# Designing a helical minibinder against SpoIIID

The chosen site on SpoIIID, a bacterial transcriptional regulator of sporulation, posed a problem of mixed chemistry. Aromatic side chains lay among charged and polar ones, so a binder had to cover a hydrophobic surface while accommodating groups that are costly to remove from water. All structures and binding effects described here were predicted by models, and none is an experimental finding.

Target sequence: MQDYIEQRVVEIGKYILATRATVRQVARFFGVSKSTVHKDVTDRLPRINQKMAKEVKKVLEHNKAERHLRGGEATRQKFLRLRQKST

Starting binder, 80 residues: QPLISEDELEEILDREFRPERDALFARFIRLFDLADAGDEEAAEELRALIKEIKAFQRAVERAEDELREEIREAEERLRQ

The predicted pose of the binder on its target:
Amino acid sequence: MQDYIEQRVVEIGKYILATRATVRQVARFFGVSKSTVHKDVTDRLPRINQKMAKEVKKVLEHNKAERHLRGGEATRQKFLRLRQKST
Amino acid sequence: QPLISEDELEEILDREFRPERDALFARFIRLFDLADAGDEEAAEELRALIKEIKAFQRAVERAEDELREEIREAEERLRQ
């Protein structure tokens, strides 16, 4: 594994732990595809730091569960706020 | 049949937010490296930067939701 790839994988892991970011948010921030982020955290990160990989997995699973649970209400609240915003 | 594909949506958002994203990214990498090396002032600045990053994420998501709603309304008009 190339040294700069290993560094980016660790940075992604630490970023997720610090910000609680979703895979999509990580992809947008790091300028890589969602599939690259997924491979980095599921395949590469465990080979570098298994403890961090387990913590990152917990964050990502929590984010996925929360989105399903809150999707309908969150969309409604966003809609109401957007209608109140002026240009 | 959608007016805008998922990839086109991502490109629109990326173009709008790329300058801010690039600035935040550069600051994050720099402060993270310094804080990891033990710089206490950098660690404090990093904590503040994380708040800015979260606000950026929310701004992108608000823009995405608004854009998707506008597209949905346009698609509905075309069906009529």

The site was mostly helical. It included the target's aromatic Y15, F29 and F30, small A18 and T19, polar Q25, and charged E11, K14, R24 and R28. Two binder helices lay against it. Each mutant was made from the working design, the best sequence up to that point, and compared with it.

## The aromatic patch and its borders

The first mutant combined F25H and D36E in helix 1 and gave a predicted gain. Binder H25 rested against target F29 and F30, as the phenylalanine had, and E36 retained the salt bridge to target K14. A more polar ring or a longer acid may have fitted better, but the unchanged contacts did not reveal which mattered. Both mutations entered the working design.

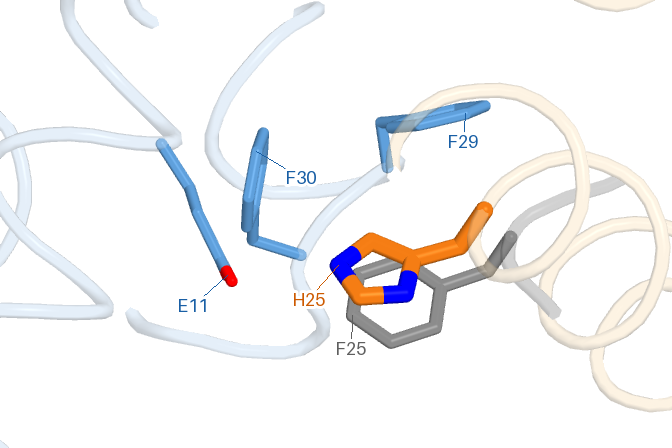
F25H beside target E11, F29 and F30, with the old side chain in gray, the new one in orange and target residues in blue. Each close-up shows one of several predicted models, with close polar atoms joined by dashes; the description keeps to bonds found in a majority of the models.

With Q57K in helix 2, computed binding went down sharply. The binder's glutamine had hydrogen-bonded to target Y15 and lain against Q25. Lysine kept the Q25 contact but bonded to the backbone of target T19 instead, and binder F56 lost touch with target F29. A charged amine was apparently a poor substitute for a neutral amide here, and Q57 was retained.

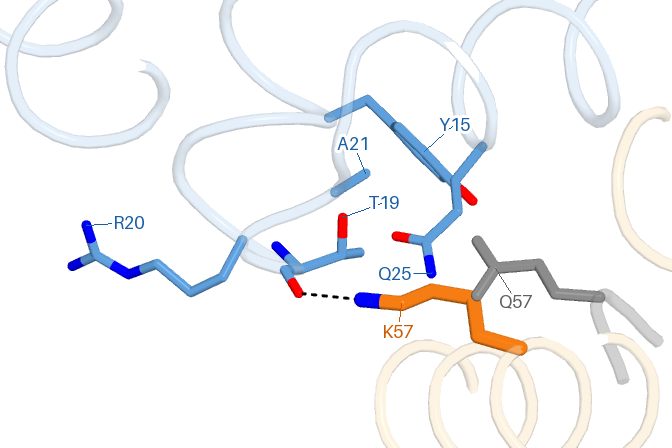
Q57K with target Y15, T19, A21 and Q25.

The helix 1 pair L24I and F32L was predicted to be harmless, though it offered no advantage. Binder I24 still met target F29, and L32 still met target K14. Aliphatic side chains thus seemed adequate at both positions, and the working design stayed as it was.

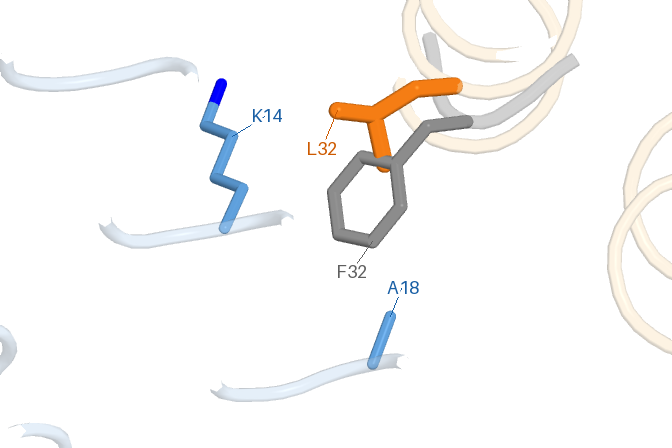
F32L near target K14 and A18.

When F32W in helix 1 was paired with F56L in helix 2, the modelled interaction got weaker. The larger ring of binder W32 reached target A18 as well as K14, but L56 no longer held the contact that phenylalanine had made with target F29. Losing that aromatic pairing was a plausible cause, although the tryptophan could also have contributed. Neither mutation was kept.

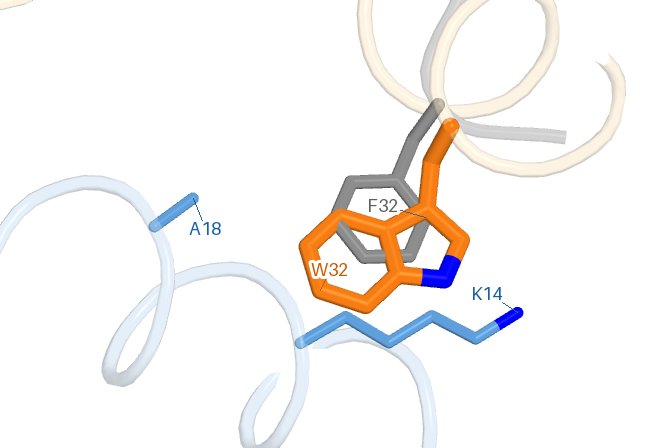
F32W near target K14 and A18.

H25V with F28E, both in helix 1, produced a large predicted loss and was discarded. Valine touched target F29 but fell short of F30. Binder F28 had covered target Y15 and A18, whereas glutamate gave up both and brought a negative charge near target E11. Reduced hydrophobic coverage and repulsion probably acted together.

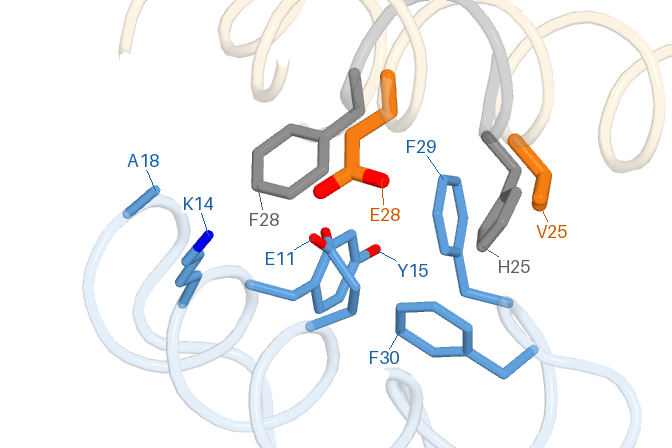
F28E and H25V among target E11, K14, Y15, A18, F29 and F30.

## The arginine pair and other polar contacts

E64R in helix 2 was predicted to diminish binding. The binder's glutamate had formed salt bridges with target R24 and R28, and arginine put a positive charge beside both. New bridges from binder D14 to target R28 and from binder E61 to target R24 may have softened the penalty, but E64 was retained.

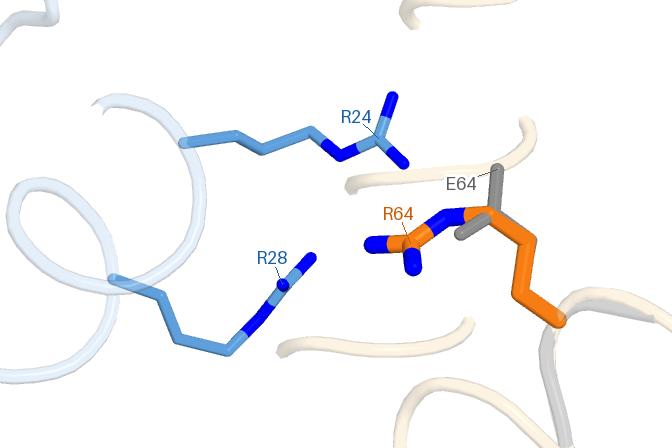
E64R beside target R24 and R28, with the old binder laid onto the new pose.

The next mutant, L13N in helix 1 with Q57V in helix 2, made the modelled interaction much weaker and was set aside. Binder L13 had only grazed target R28, and asparagine made no lasting contact. V57 stayed against target Q25 but could not hydrogen-bond to Y15. Binder E10 also lost its bridges to target R24 and R28, and binder R21 lost its bond to the R28 backbone. The result was consistent with a need for glutamine at 57, though it did not isolate that position.

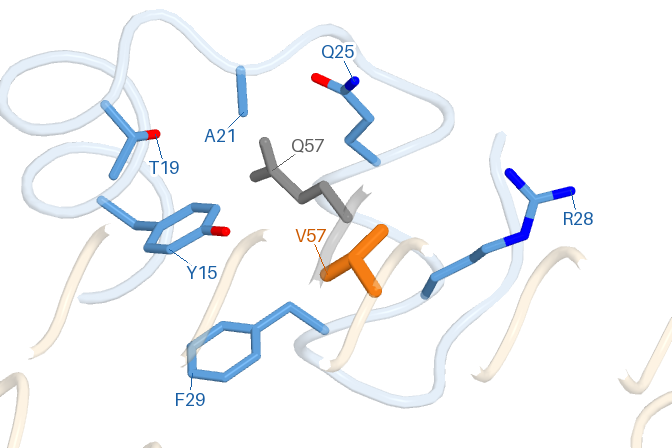
Q57V with target Y15, T19, A21, Q25, R28 and F29.

Computed binding fell steeply for E10D in helix 1 combined with V60R in helix 2. Binder E10 had bridged both target arginines, while the shorter aspartate reached only R28. Position 60 still lay against target R28, but now carried the same charge, and binder F56 lost its contact with target F29. Both mutations plausibly worsened the charge match, and neither was carried forward.

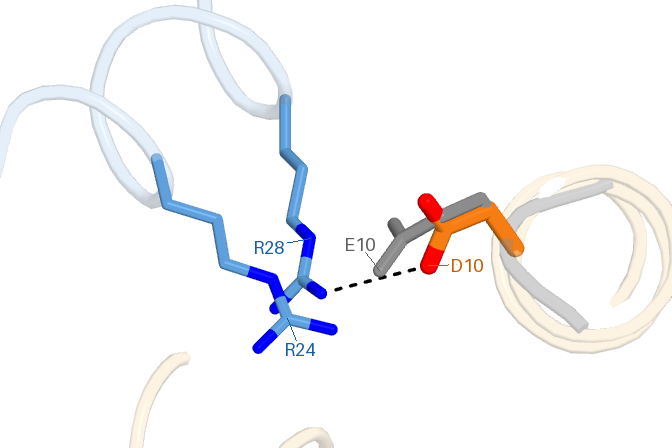
E10D beside target R24 and R28, with the old binder laid onto the new pose.

F32N in helix 1 left predicted binding essentially unchanged and was not adopted. Asparagine only brushed target K14, where phenylalanine had lain against it, while binder E36 added close packing to its salt bridge with that lysine. The ring at 32 therefore appeared dispensable.

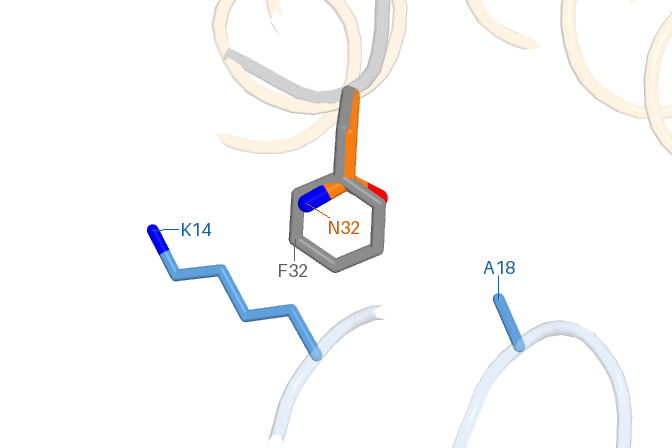
F32N near target K14 and A18.

E36F in helix 1 together with E64V in helix 2 was predicted to be very harmful. Binder F36 lost the salt bridge to target K14 and found no stable partner. V64 gave up the bridges to target R24 and R28, keeping only a glancing contact with R28. The links from binder E10 to target R24 and from binder R21 to the target backbone also disappeared. Hydrophobic groups seemed unable to replace these charge pairs, and both glutamates stayed.

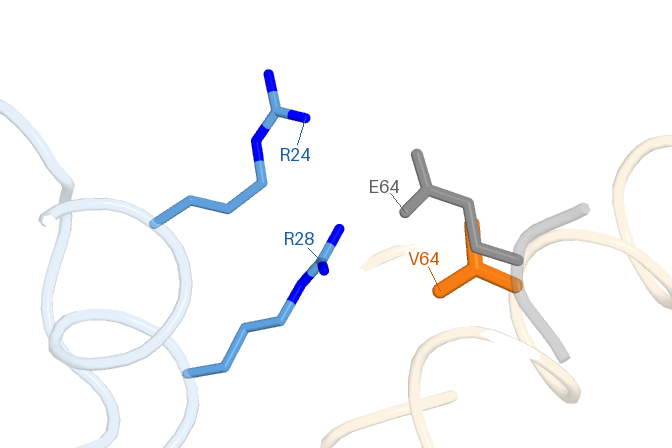
E64V beside target R24 and R28.

## Around target A18, K14 and R24

A large predicted loss followed H25M in helix 1 with I50N in helix 2, so the pair was dropped. Methionine preserved the histidine's contacts with target F29 and F30. Binder I50 had fitted against target A18 and T19, which asparagine scarcely reached. A new hydrogen bond from binder K54 to the T19 backbone evidently did not compensate. The contacts pointed toward lost hydrophobic packing at 50, without excluding a cost from methionine.

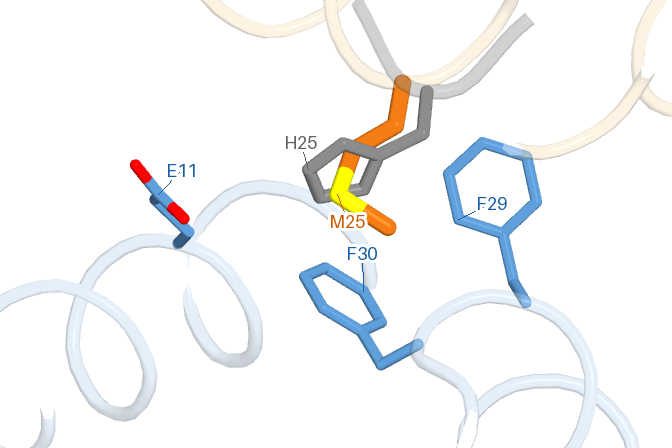
H25M beside target E11, F29 and F30.

F32T in helix 1 was predicted to boost binding. Unlike phenylalanine, threonine made only marginal contact with target K14. Binder E36 now lay closely against that lysine, and binder F28 gained contact with target F29. The smaller side chain may have let its neighbors settle, but asparagine had produced much the same arrangement at K14 without a gain, so size alone was not the explanation. T32 joined the working design.

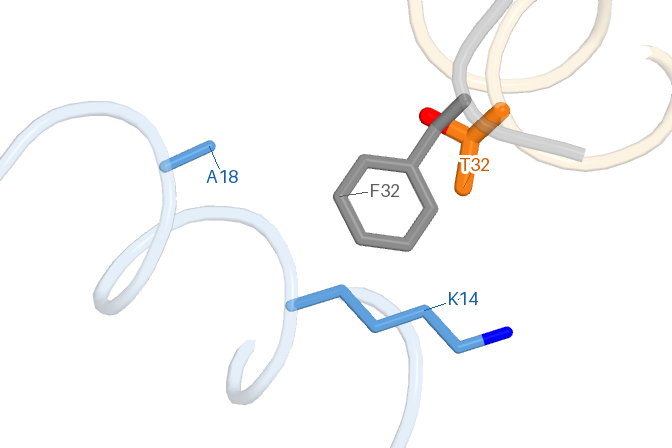
F32T near target K14 and A18.

With E64K in helix 2, computed binding went down. Lysine abolished the glutamate's bridges to target R24 and R28 and placed a positive charge near R24. Binder D14 picked up a bridge to target R28, but binder E61 lost its hydrogen bond to target Q25. As with arginine, charge reversal was the likely cause, and E64 remained.

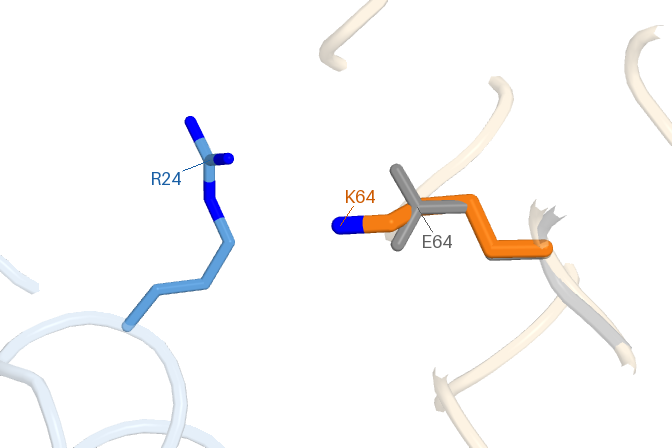
E64K beside target R24, with the old binder laid onto the new pose.

## The Y15 and F29 surface and its rim

I53F in helix 2 made the modelled interaction far weaker and was not kept. Phenylalanine retained the isoleucine's contacts with target Y15 and F29 and extended to T19. Around it, however, binder F28 lost target F29, binder I50 lost target T19, and binder E36 lay less closely against target K14. The bulkier ring probably disturbed an already filled space.

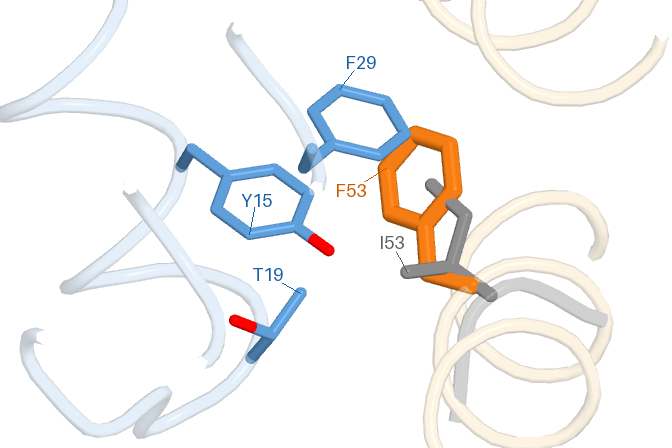
I53F among target Y15, T19 and F29.

The helix 1 mutations R21H and H25Y together gave a large predicted loss. Binder H21 still touched target F29 but lacked the arginine's hydrogen bond to the backbone of target R28. Y25 kept contact with target F29 and F30 and added a hydrogen bond to E11, while binder F28 lost target F29. Either the missing backbone bond or the larger ring could have been responsible, and both mutations were discarded.

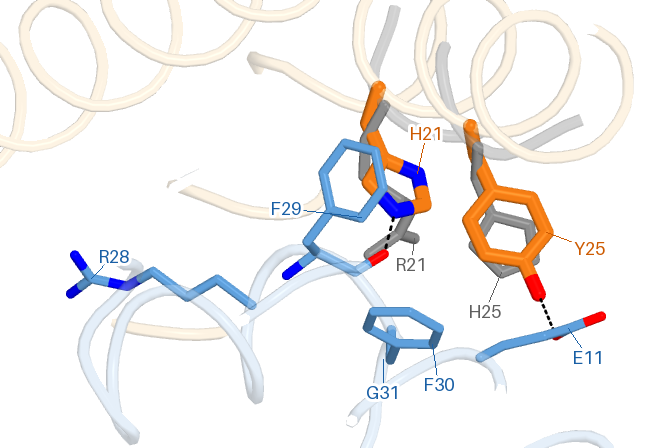
H25Y and R21H with target E11, R28, F29, F30 and G31.

For E61Q in helix 2, computed binding held about level. The glutamate's hydrogen bond to target Q25 disappeared and glutamine made no persistent contact, while binder F28 gained one with target K14. That hydrogen bond seemed to contribute little, and the working design was left unchanged.

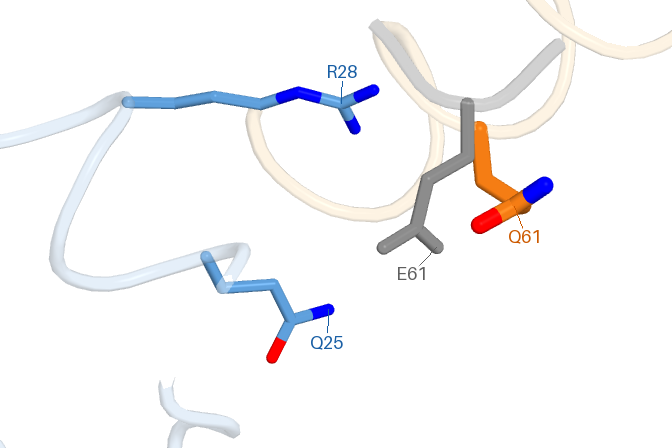
E61Q near target Q25 and R28.

T32K in helix 1 with I50N in helix 2 was predicted to diminish binding severely and was not adopted. Where threonine had hardly engaged the target, lysine lay against E11 and K14, forming a salt bridge with the former but facing the positive charge of the latter. Binder N50 again had little contact with target A18 and T19, and binder K54 again bonded to the T19 backbone. The recurrence implicated I50N, although it was never tested alone.

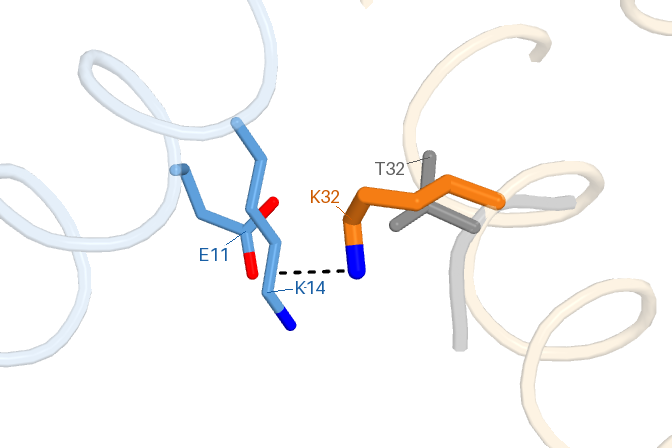
T32K beside target E11 and K14.

## The whole interface

The best design carried F25H, F32T and D36E. Its interface was modelled with confidence, and its predicted binding was stronger than that of the starting binder.

Final binder: QPLISEDELEEILDREFRPERDALHARFIRLTDLAEAGDEEAAEELRALIKEIKAFQRAVERAEDELREEIREAEERLRQ

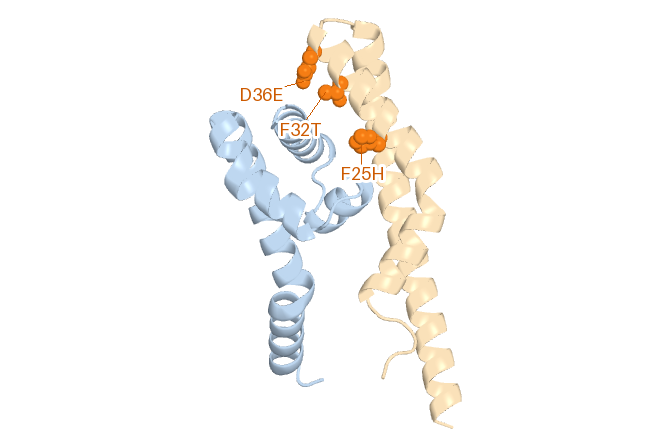
The final complex, with the target in pale blue, the binder in pale orange and the side chains that differ from the start as orange spheres.

## What the site asks of a binder

The predictions favored a closely fitted hydrophobic center: binder F28 and I53 against target Y15 and F29, F56 against F29, and I50 against A18 and T19. Histidine at binder position 25 suited the surface of target F29 and F30. Around this center, they favored glutamates at binder 10 and 64 for target R24 and R28, and at 36 for target K14. They also favored neutral Q57 for a hydrogen bond to target Y15 and R21 for one to the target backbone. Threonine did best at binder 32, while positions 24 and 61 tolerated conservative changes.

The clearest things to avoid, each shown by a single mutation, were a positive charge at binder 64, lysine at 57 and an aromatic ring at 53. Paired mutations argued less directly against polar residues at 28 and 50, arginine at 60, and shortening or removing the acids at 10, 36 and 64.